Designing a nanobody against a bacterial CIA30 domain protein

A leucine on a short helix is the landmark of this binding site, with aromatic side chains from the starting nanobody gathered around it. It belongs to the NADH:ubiquinone oxidoreductase intermediate-associated protein 30 (CIA30) domain-containing protein from Gammaproteobacteria. Every structure and every verdict on binding here is computed rather than measured.

The target sequence is: MAILTFSSASFGGGLSPLIDDFSDATNNNLGIPRQFLNDTLAGGSTTTAQEVVQGIITAKGEIIPPRGQPGWASMILPLDSQSLPKDASAFEGVRLLIKINSGSMSISANSTEITNFDYHAAPIAVAADGKFHEVKIPFAAMKRAWSEQSPLNTKTINSLSIVAFGLQKSAFDFALDEVSFY

The starting nanobody is: QVQLVESGGGLVQAGGSLRLSCAASGFTDSNYVMAWFRRAPGKEREFVAAILWRINRRYYTDSVKGRFTISRDHAKNTVSLQMNSLRPEDTAVYYCARERVNKGGSLSSKYDYWGQGTRVTVSA

This is the structural model for those sequences.
């Protein structure tokens, strides 16, 4: 048996393109547990249910905002077990295999340089047609909503967030087959 | 076993600043939400800010966005709330609290540890 010791190229910062193919019920492909947070930490009443079946995660529930604030539910994919910054500069952005049955969704790439609430994010726009779609979201398209704009420093990302949100009571229902860099 | 101790409260003029601190002890892992809540006289306790300790992700109620900053010091096991541009309506007793993130990555649905509170008074 021959071992090809020169054929394995590592990407900078220890990141490979594949982040999560949902083959494990708890952990992403980096071996780190997913986190599922919502506005109940802030006094809202949003419900979230998630389940992994045969390589697909489904997340659904009802956005029930706190009074006078937007409601939200998030899935967080950490890139480091100790939340250290990871270098994603070898990639152009994030690729999703996603189906959105209902709700408004965004993705953020969370830089360790951001010290307020206002991370770089972009909407996830796909037809609600019951089918999975490949969506490629460049890092350059991710913007801060409130703060002075600056480019995302892709050498400092410690996690990704996929967020359902709404200003009114509303359903969300989405499924992911894969999250990767491209 | 877990203890949360707040400090840094006091009297301040409107437009001024205060920094609250919450010393935490007895932690056995790092998978928590740490939060600040406040209770004004005659009102219900309300959420102010939270930080997901493990990944340093921050959340704020709308009325404090841009004025308050939550932060952690991992080495000292402290959570701080920097409060700038204070207004009389920020007058309250401020509480530090902890909520565990369960094995499946979801919130436990209740904050299980609370400090005794520190009083903040903002005069006109």
């Amino acid at each position: 048996m021959a071992i090809l010791t020169f054929s394995s190229a590592s990407f900078g910062g220890g990141l490979s393109p594949l982040i999560d193919d949902f083959s494990d019920a708890t952990n992403n492909n980096l071996g780190i547990p997913r986190q599922f947070l919502n506005d109940t930490l802030a006094g809202g009443s949003t419900t979230t249910a998630q389940e992994v079946v045969q390589g697909i995660i489904t997340a659904k529930g009802e956005i029930i905002p706190p009074r006078g604030q937007p409601g939200w539910a998030s899935m967080i994919l950490p890139l480091d077990s100790q939340s250290l910054p990871k270098d994603a500069s070898a990639f152009e952005g994030v690729r999703l295999l996603i189906k959105i049955n209902s709700g408004s969704m965004s993705i953020s790439a969370n830089s360790t340089e951001i010290t307020n609430f206002d991370y770089h994010a972009a909407p996830i726009a796909v037809a609600a047609d019951g089918k999975f779609h490949e969506v490629k979201i460049p890092f350059a398209a991710m913007k801060r909503a409130w703060s002075e704009q600056s480019p995302l420093n892709t050498k400092t990302i410690n996690s990704l967030s996929i967020v359902a949100f709404g200003l009114q009571k509303s359903a969300f229902d989405f499924a992911l087959d894969e999250v990767s860099f491209y | 076993q877990v203890q949360l101790v707040e400090s840094g409260g006091g009297l301040v003029q409107a437009g001024g600043s205060l920094r609250l601190s919450c010393a935490a002890s007895g932690f056995t892992d790092s998978n928590y939400v740490m939060a600040w809540f406040r209770r004004a006289p005659g009102k219900e306790r309300e959420f102010v800010a939270a930080i997901l300790w493990r990944i340093n992700r921050r959340y704020y109620t709308d009325s404090v966005k841009g004025r308050f900053t939550i932060s952690r010091d991992h080495a000292k096991n402290t959570v701080s709330l920097q409060m700038n541009s204070l207004r009389p309506e920020d007058t309250a007793v401020y509480y530090c609290a902890r909520e565990r993130v369960n094995k499946g990555g979801s919130l436990s649905s209740k904050y299980d540890y609370w400090g005794q509170g520190t009083r903040v008074t903002v005069s006109a």

Numbering is sequential along each chain, with no antibody scheme. The landmark is target Leu41, next to Leu37. The nanobody's CDR2 loop stretches from these leucines to target Ser83 and Tyr119, helped by CDR3 and the framework.

We begin with R57T and Y111T, and predicted binding deteriorates sharply. In CDR2, Arg57 had hydrogen-bonded to target Asn110 and rested on Tyr119, while Tyr111 in CDR3 held target Leu41 by both side chain and backbone. The variant has no reliable placement on the target, so the two effects cannot be separated. The starting design stays.

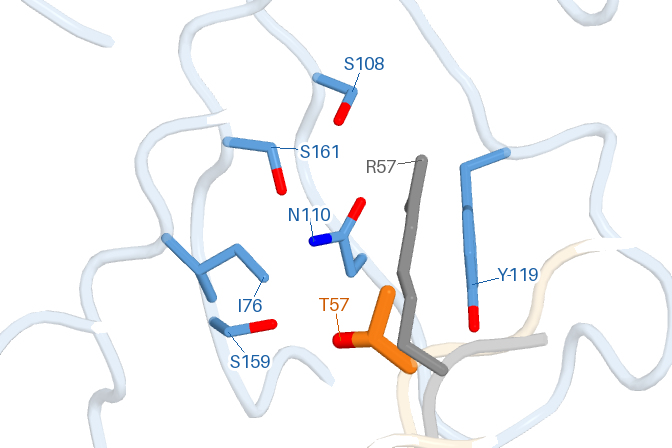
R57T near target Asn110 and Tyr119, with the old side chain gray, the new one orange and target residues blue. Only one of the repeated predictions is pictured each time, with dashes for its possible hydrogen bonds; the discussion ignores those that don't recur across predictions.

The next pair, I55V and S109L, is predicted to enhance affinity. In CDR3, Ser109 had no lasting contact, whereas leucine lies against target Leu37 and Leu41 and makes a backbone hydrogen bond to Thr40. In CDR2, Val55 packs against target Pro78 and Ser159, where isoleucine met Ile76 and Ser83. Covering the greasy leucines plausibly helps, though either substitution could be responsible. Both are carried forward.

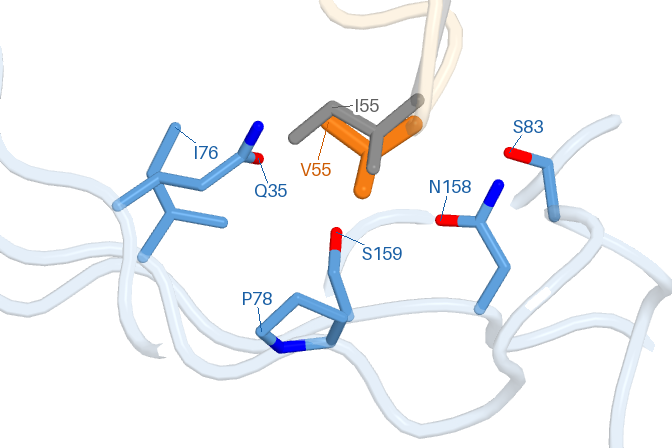
I55V among target Ile76, Pro78, Ser83 and Ser159.

Carrying N31F and V101A, the modelled complex appears less stable than the best design so far. In CDR1, Phe31 trades a hydrogen bond to target Gln35 for packing against Pro33 and Gln35. In CDR3, alanine seems too short to reach target Gln35 and Leu37 as valine did, and the nanobody's Asn102 loses its hydrogen bonds to the target backbone. Neither is kept.

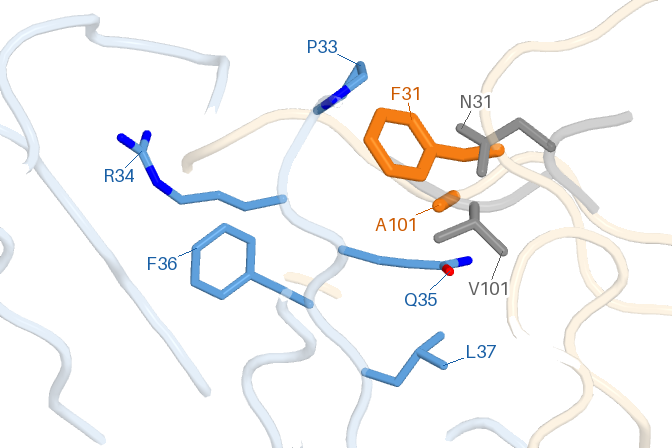
N31F and V101A beside target Pro33, Gln35 and Leu37.

With V33T and R57E, predicted binding comes out far weaker. Val33 in CDR1 had touched target Leu41, and threonine brings a hydroxyl to that nonpolar spot. Glu57 reverses the charge facing target Asn110 and Tyr119. Either could be costly, but no dependable bound structure emerges, and the pair is dropped.

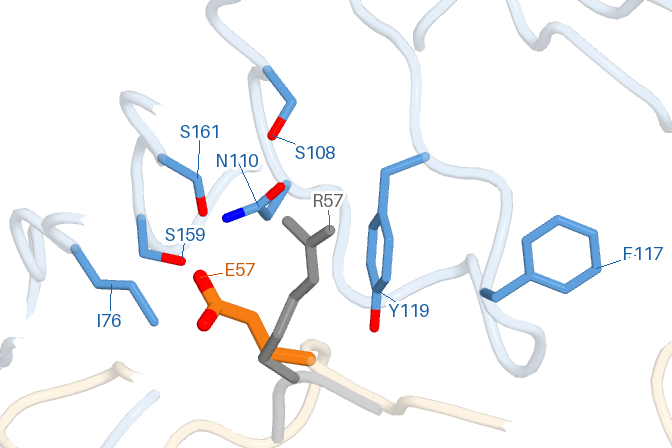
R57E laid onto the earlier design's pose, near target Asn110, Phe117 and Tyr119.

After L52Y and R58G, both in CDR2, computed binding deteriorates severely. Leu52 had sat against target Leu37, and Arg58 had lain along target Thr115 while bonding to the backbone of Ile114. Tyrosine adds bulk and glycine removes a whole side chain, but the variant cannot be placed with enough certainty to see the consequences. Both are discarded.

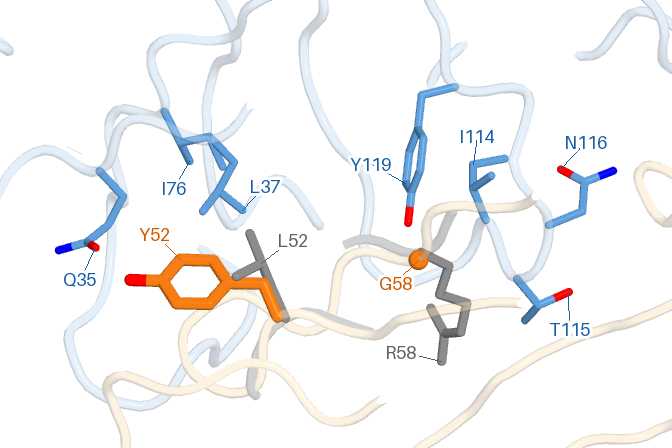
L52Y and R58G with target Leu37, Ile114 and Thr115.

S30N with R54L is affinity-enhancing in the prediction. In CDR2, Leu54 gives up arginine's hydrogen bond to the backbone of target Ser81 and settles against Pro78 and Ser81, keeping the backbone bond to Ser83. Proline's nonpolar ring is a natural partner for leucine. Position 30 in CDR1 goes from no steady contact to grazing target Gln35 and Ser81. Both join the best design so far.

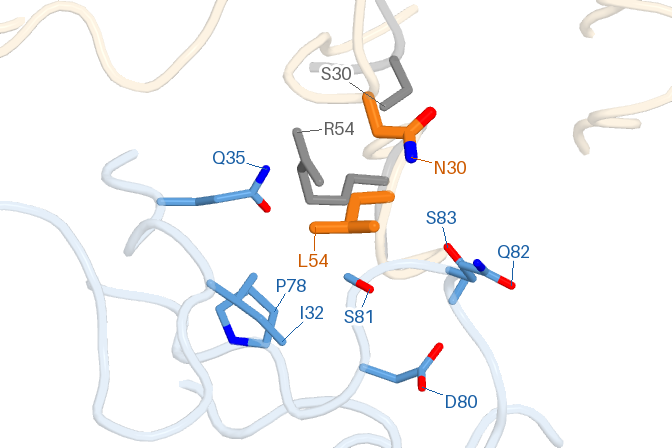
R54L and S30N near target Gln35, Pro78 and Ser81.

With R57S and Y59W in CDR2, the predicted complex appears about as stable as the best design so far. Trp59 covers target Leu37, Leu41 and Trp72 just as tyrosine did, suggesting that either ring can serve. Ser57 loses arginine's packing against target Tyr119 and only brushes Ile76, Asn110 and nearby serines. The pair is not adopted.

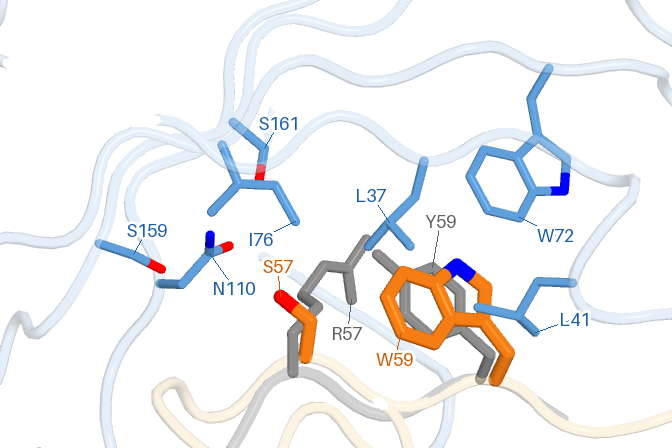
Y59W and R57S with target Leu37, Leu41, Trp72 and Asn110.

With L54H alone, modelled binding comes out much weaker. Histidine keeps the contact with target Ser81 and the backbone bond to Ser83 but loses Pro78, and new contacts from the nanobody's Asn31 and Leu52 do not compensate. A flat, polar ring probably fits here less well than leucine, which stays.

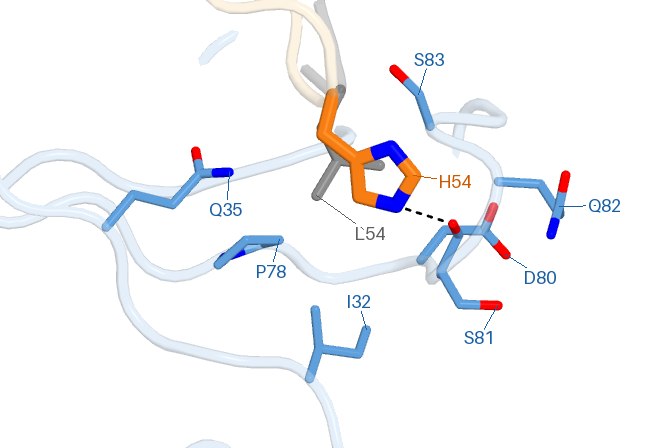
L54H beside target Pro78, Ser81 and Ser83.

The next step is V101Y, and predicted binding deteriorates. Valine had nestled against target Gln35 and Leu37, while the larger tyrosine only skims Gln35 and Phe36. Taken with the earlier alanine, this suggests a spot sized for a compact, branched side chain. Val101 remains.

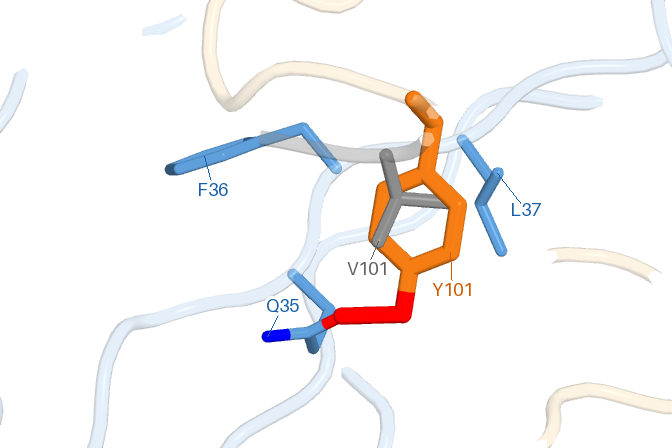
V101Y next to target Gln35, Phe36 and Leu37.

G104T, in CDR3, is computed to enhance affinity. Glycine made no steady contact, and threonine only just reaches target Gln50, which explains little. Elsewhere, the nanobody's Val101 gains a backbone-to-backbone hydrogen bond with target Phe36, and its Asn31 and Leu52 pick up target Pro33 and Ile76, respectively. Replacing a flexible glycine may settle the loop in a useful shape. Thr104 is carried forward.

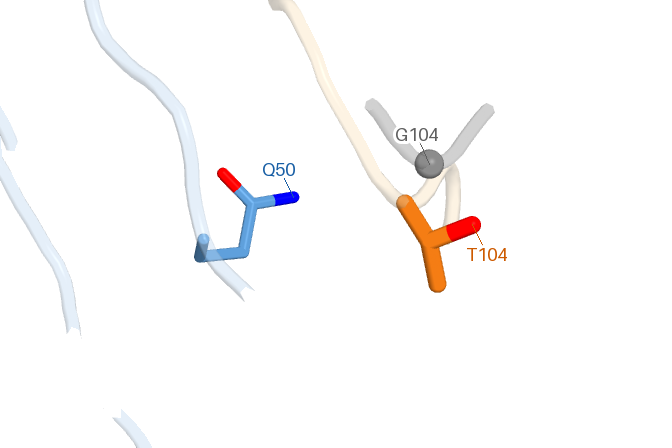
G104T near target Gln50.

Carrying V55T and Y59V, the modelled complex appears far less stable. Thr55 keeps valine's contacts with target Pro78 and Ser159. Val59 still meets target Leu41 and Trp72 but loses Leu37, as does the nanobody's Leu109. Uncovering that leucine is a plausible cost, although threonine's polarity may contribute. Neither is kept.

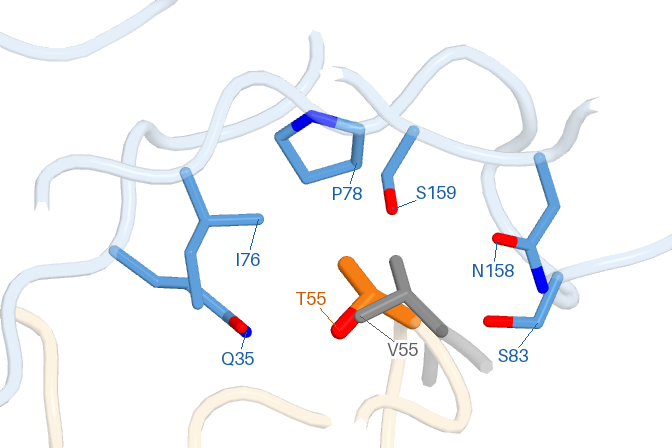
V55T among target Pro78, Asn158 and Ser159.

With L52I and R57Y, computed binding comes out far weaker. Ile52 holds target Leu37 but lets go of Ile76. Tyr57 still lies against target Ile76 and Tyr119 but lacks arginine's hydrogen bonds to Ser108 and Asn110, and CDR3 loses contacts with target Phe36. The altered shapes may shift the interface, and the pair is set aside.

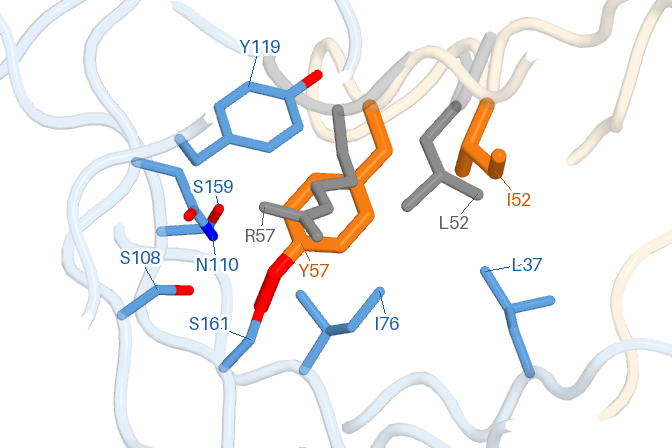
R57Y and L52I with target Leu37, Ile76, Asn110 and Tyr119.

The reversion L54R is predicted to reduce affinity. Arginine reaches target Ile32 and Gln35 and still touches Pro78, but gives up leucine's packing against Ser81 and Ser83. Since the nanobody's Asn30 is unchanged, this isolates a preference for Leu54, perhaps because it fits the proline and the serine loop at once. Leucine stays.

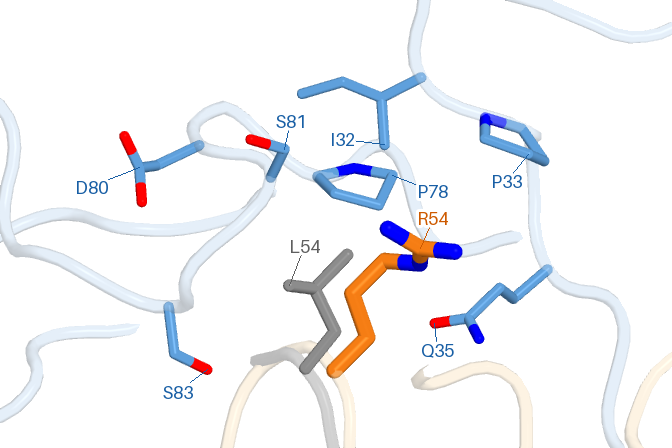
L54R near target Ile32, Gln35, Pro78 and Ser83.

Carrying R57V, the predicted complex appears about as stable as the best design so far. Valine touches only target Asn110, giving up arginine's hydrogen bonds and its packing against Ile76 and Tyr119. Those contacts seem dispensable, so earlier losses involving position 57 may reflect the partner substitutions or the particular replacements. Arg57 is retained.

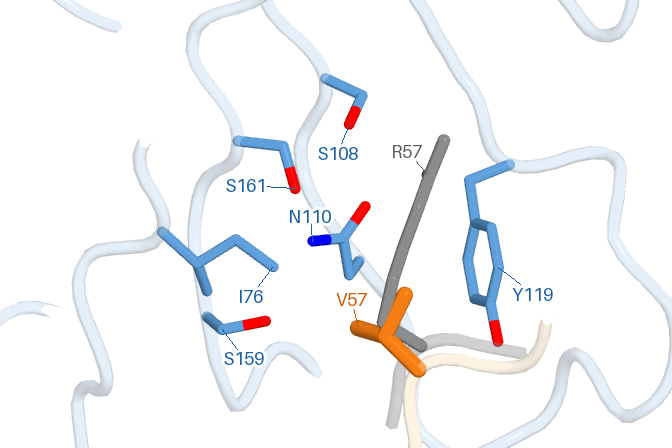
R57V beside target Ile76, Ser108, Asn110 and Tyr119.

With N56G and N102S, modelled binding comes out weaker. Asn56 in CDR2 had bonded to the backbone of target Ser111 and Ile114, whereas glycine makes only a glancing contact with Tyr119. In CDR3, Ser102 exchanges faint contacts for a backbone bond with target Phe36, but the nanobody's Val101 loses its own. Removing Asn56 is the likelier cause, though it is not tested alone. Neither is kept.

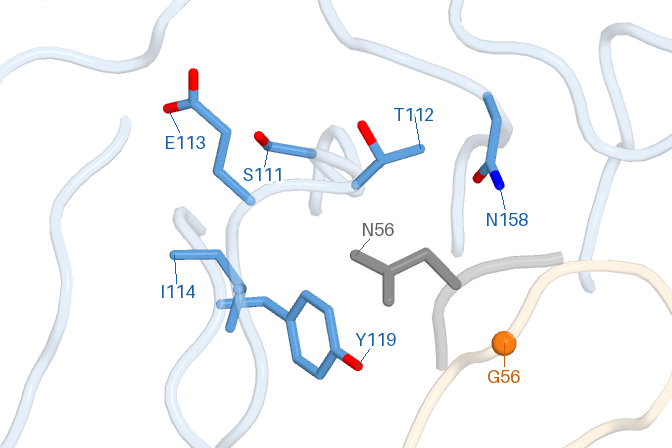
N56G near target Ser111, Ile114 and Tyr119.

The best design overall carries S30N, R54L, I55V, G104T and S109L. Its interface is confidently modelled, and it is predicted to bind far better than the start.

Its sequence is: QVQLVESGGGLVQAGGSLRLSCAASGFTDNNYVMAWFRRAPGKEREFVAAILWLVNRRYYTDSVKGRFTISRDHAKNTVSLQMNSLRPEDTAVYYCARERVNKTGSLSLKYDYWGQGTRVTVSA

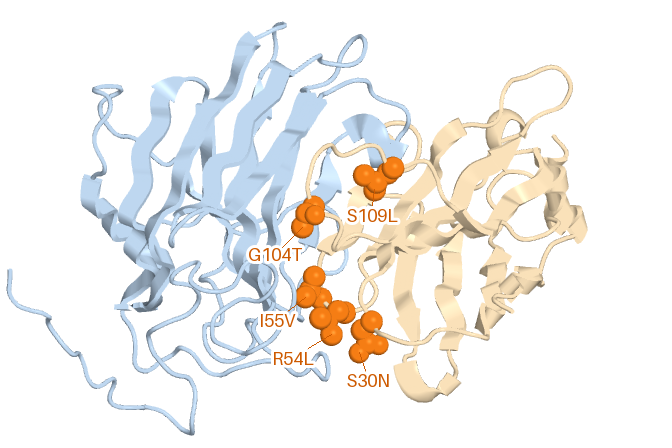
The final complex, with the target pale blue, the nanobody pale orange and side chains that differ from the start as orange spheres.

The predictions favor a binder that covers target Leu37 and Leu41 with nonpolar side chains: leucines at nanobody positions 52 and 109, compact valines at 33 and 101, and aromatic rings at 47, 59 and 111. Around target Pro78 they favor the nanobody's Leu54 and Val55, and along the target backbone from Ser111 to Ile114, hydrogen bonds from its Asn56 and Arg58. Threonine is preferred to glycine at 104, while position 57 accepts valine about as well as arginine.

The clearest things to avoid, each tested alone, are histidine or arginine at 54 and tyrosine at 101. Paired substitutions also argue, less directly, against glycine at 56 or 58, small side chains at 59 or 111, reshaping Leu52, and an acid or a bulky ring at 57.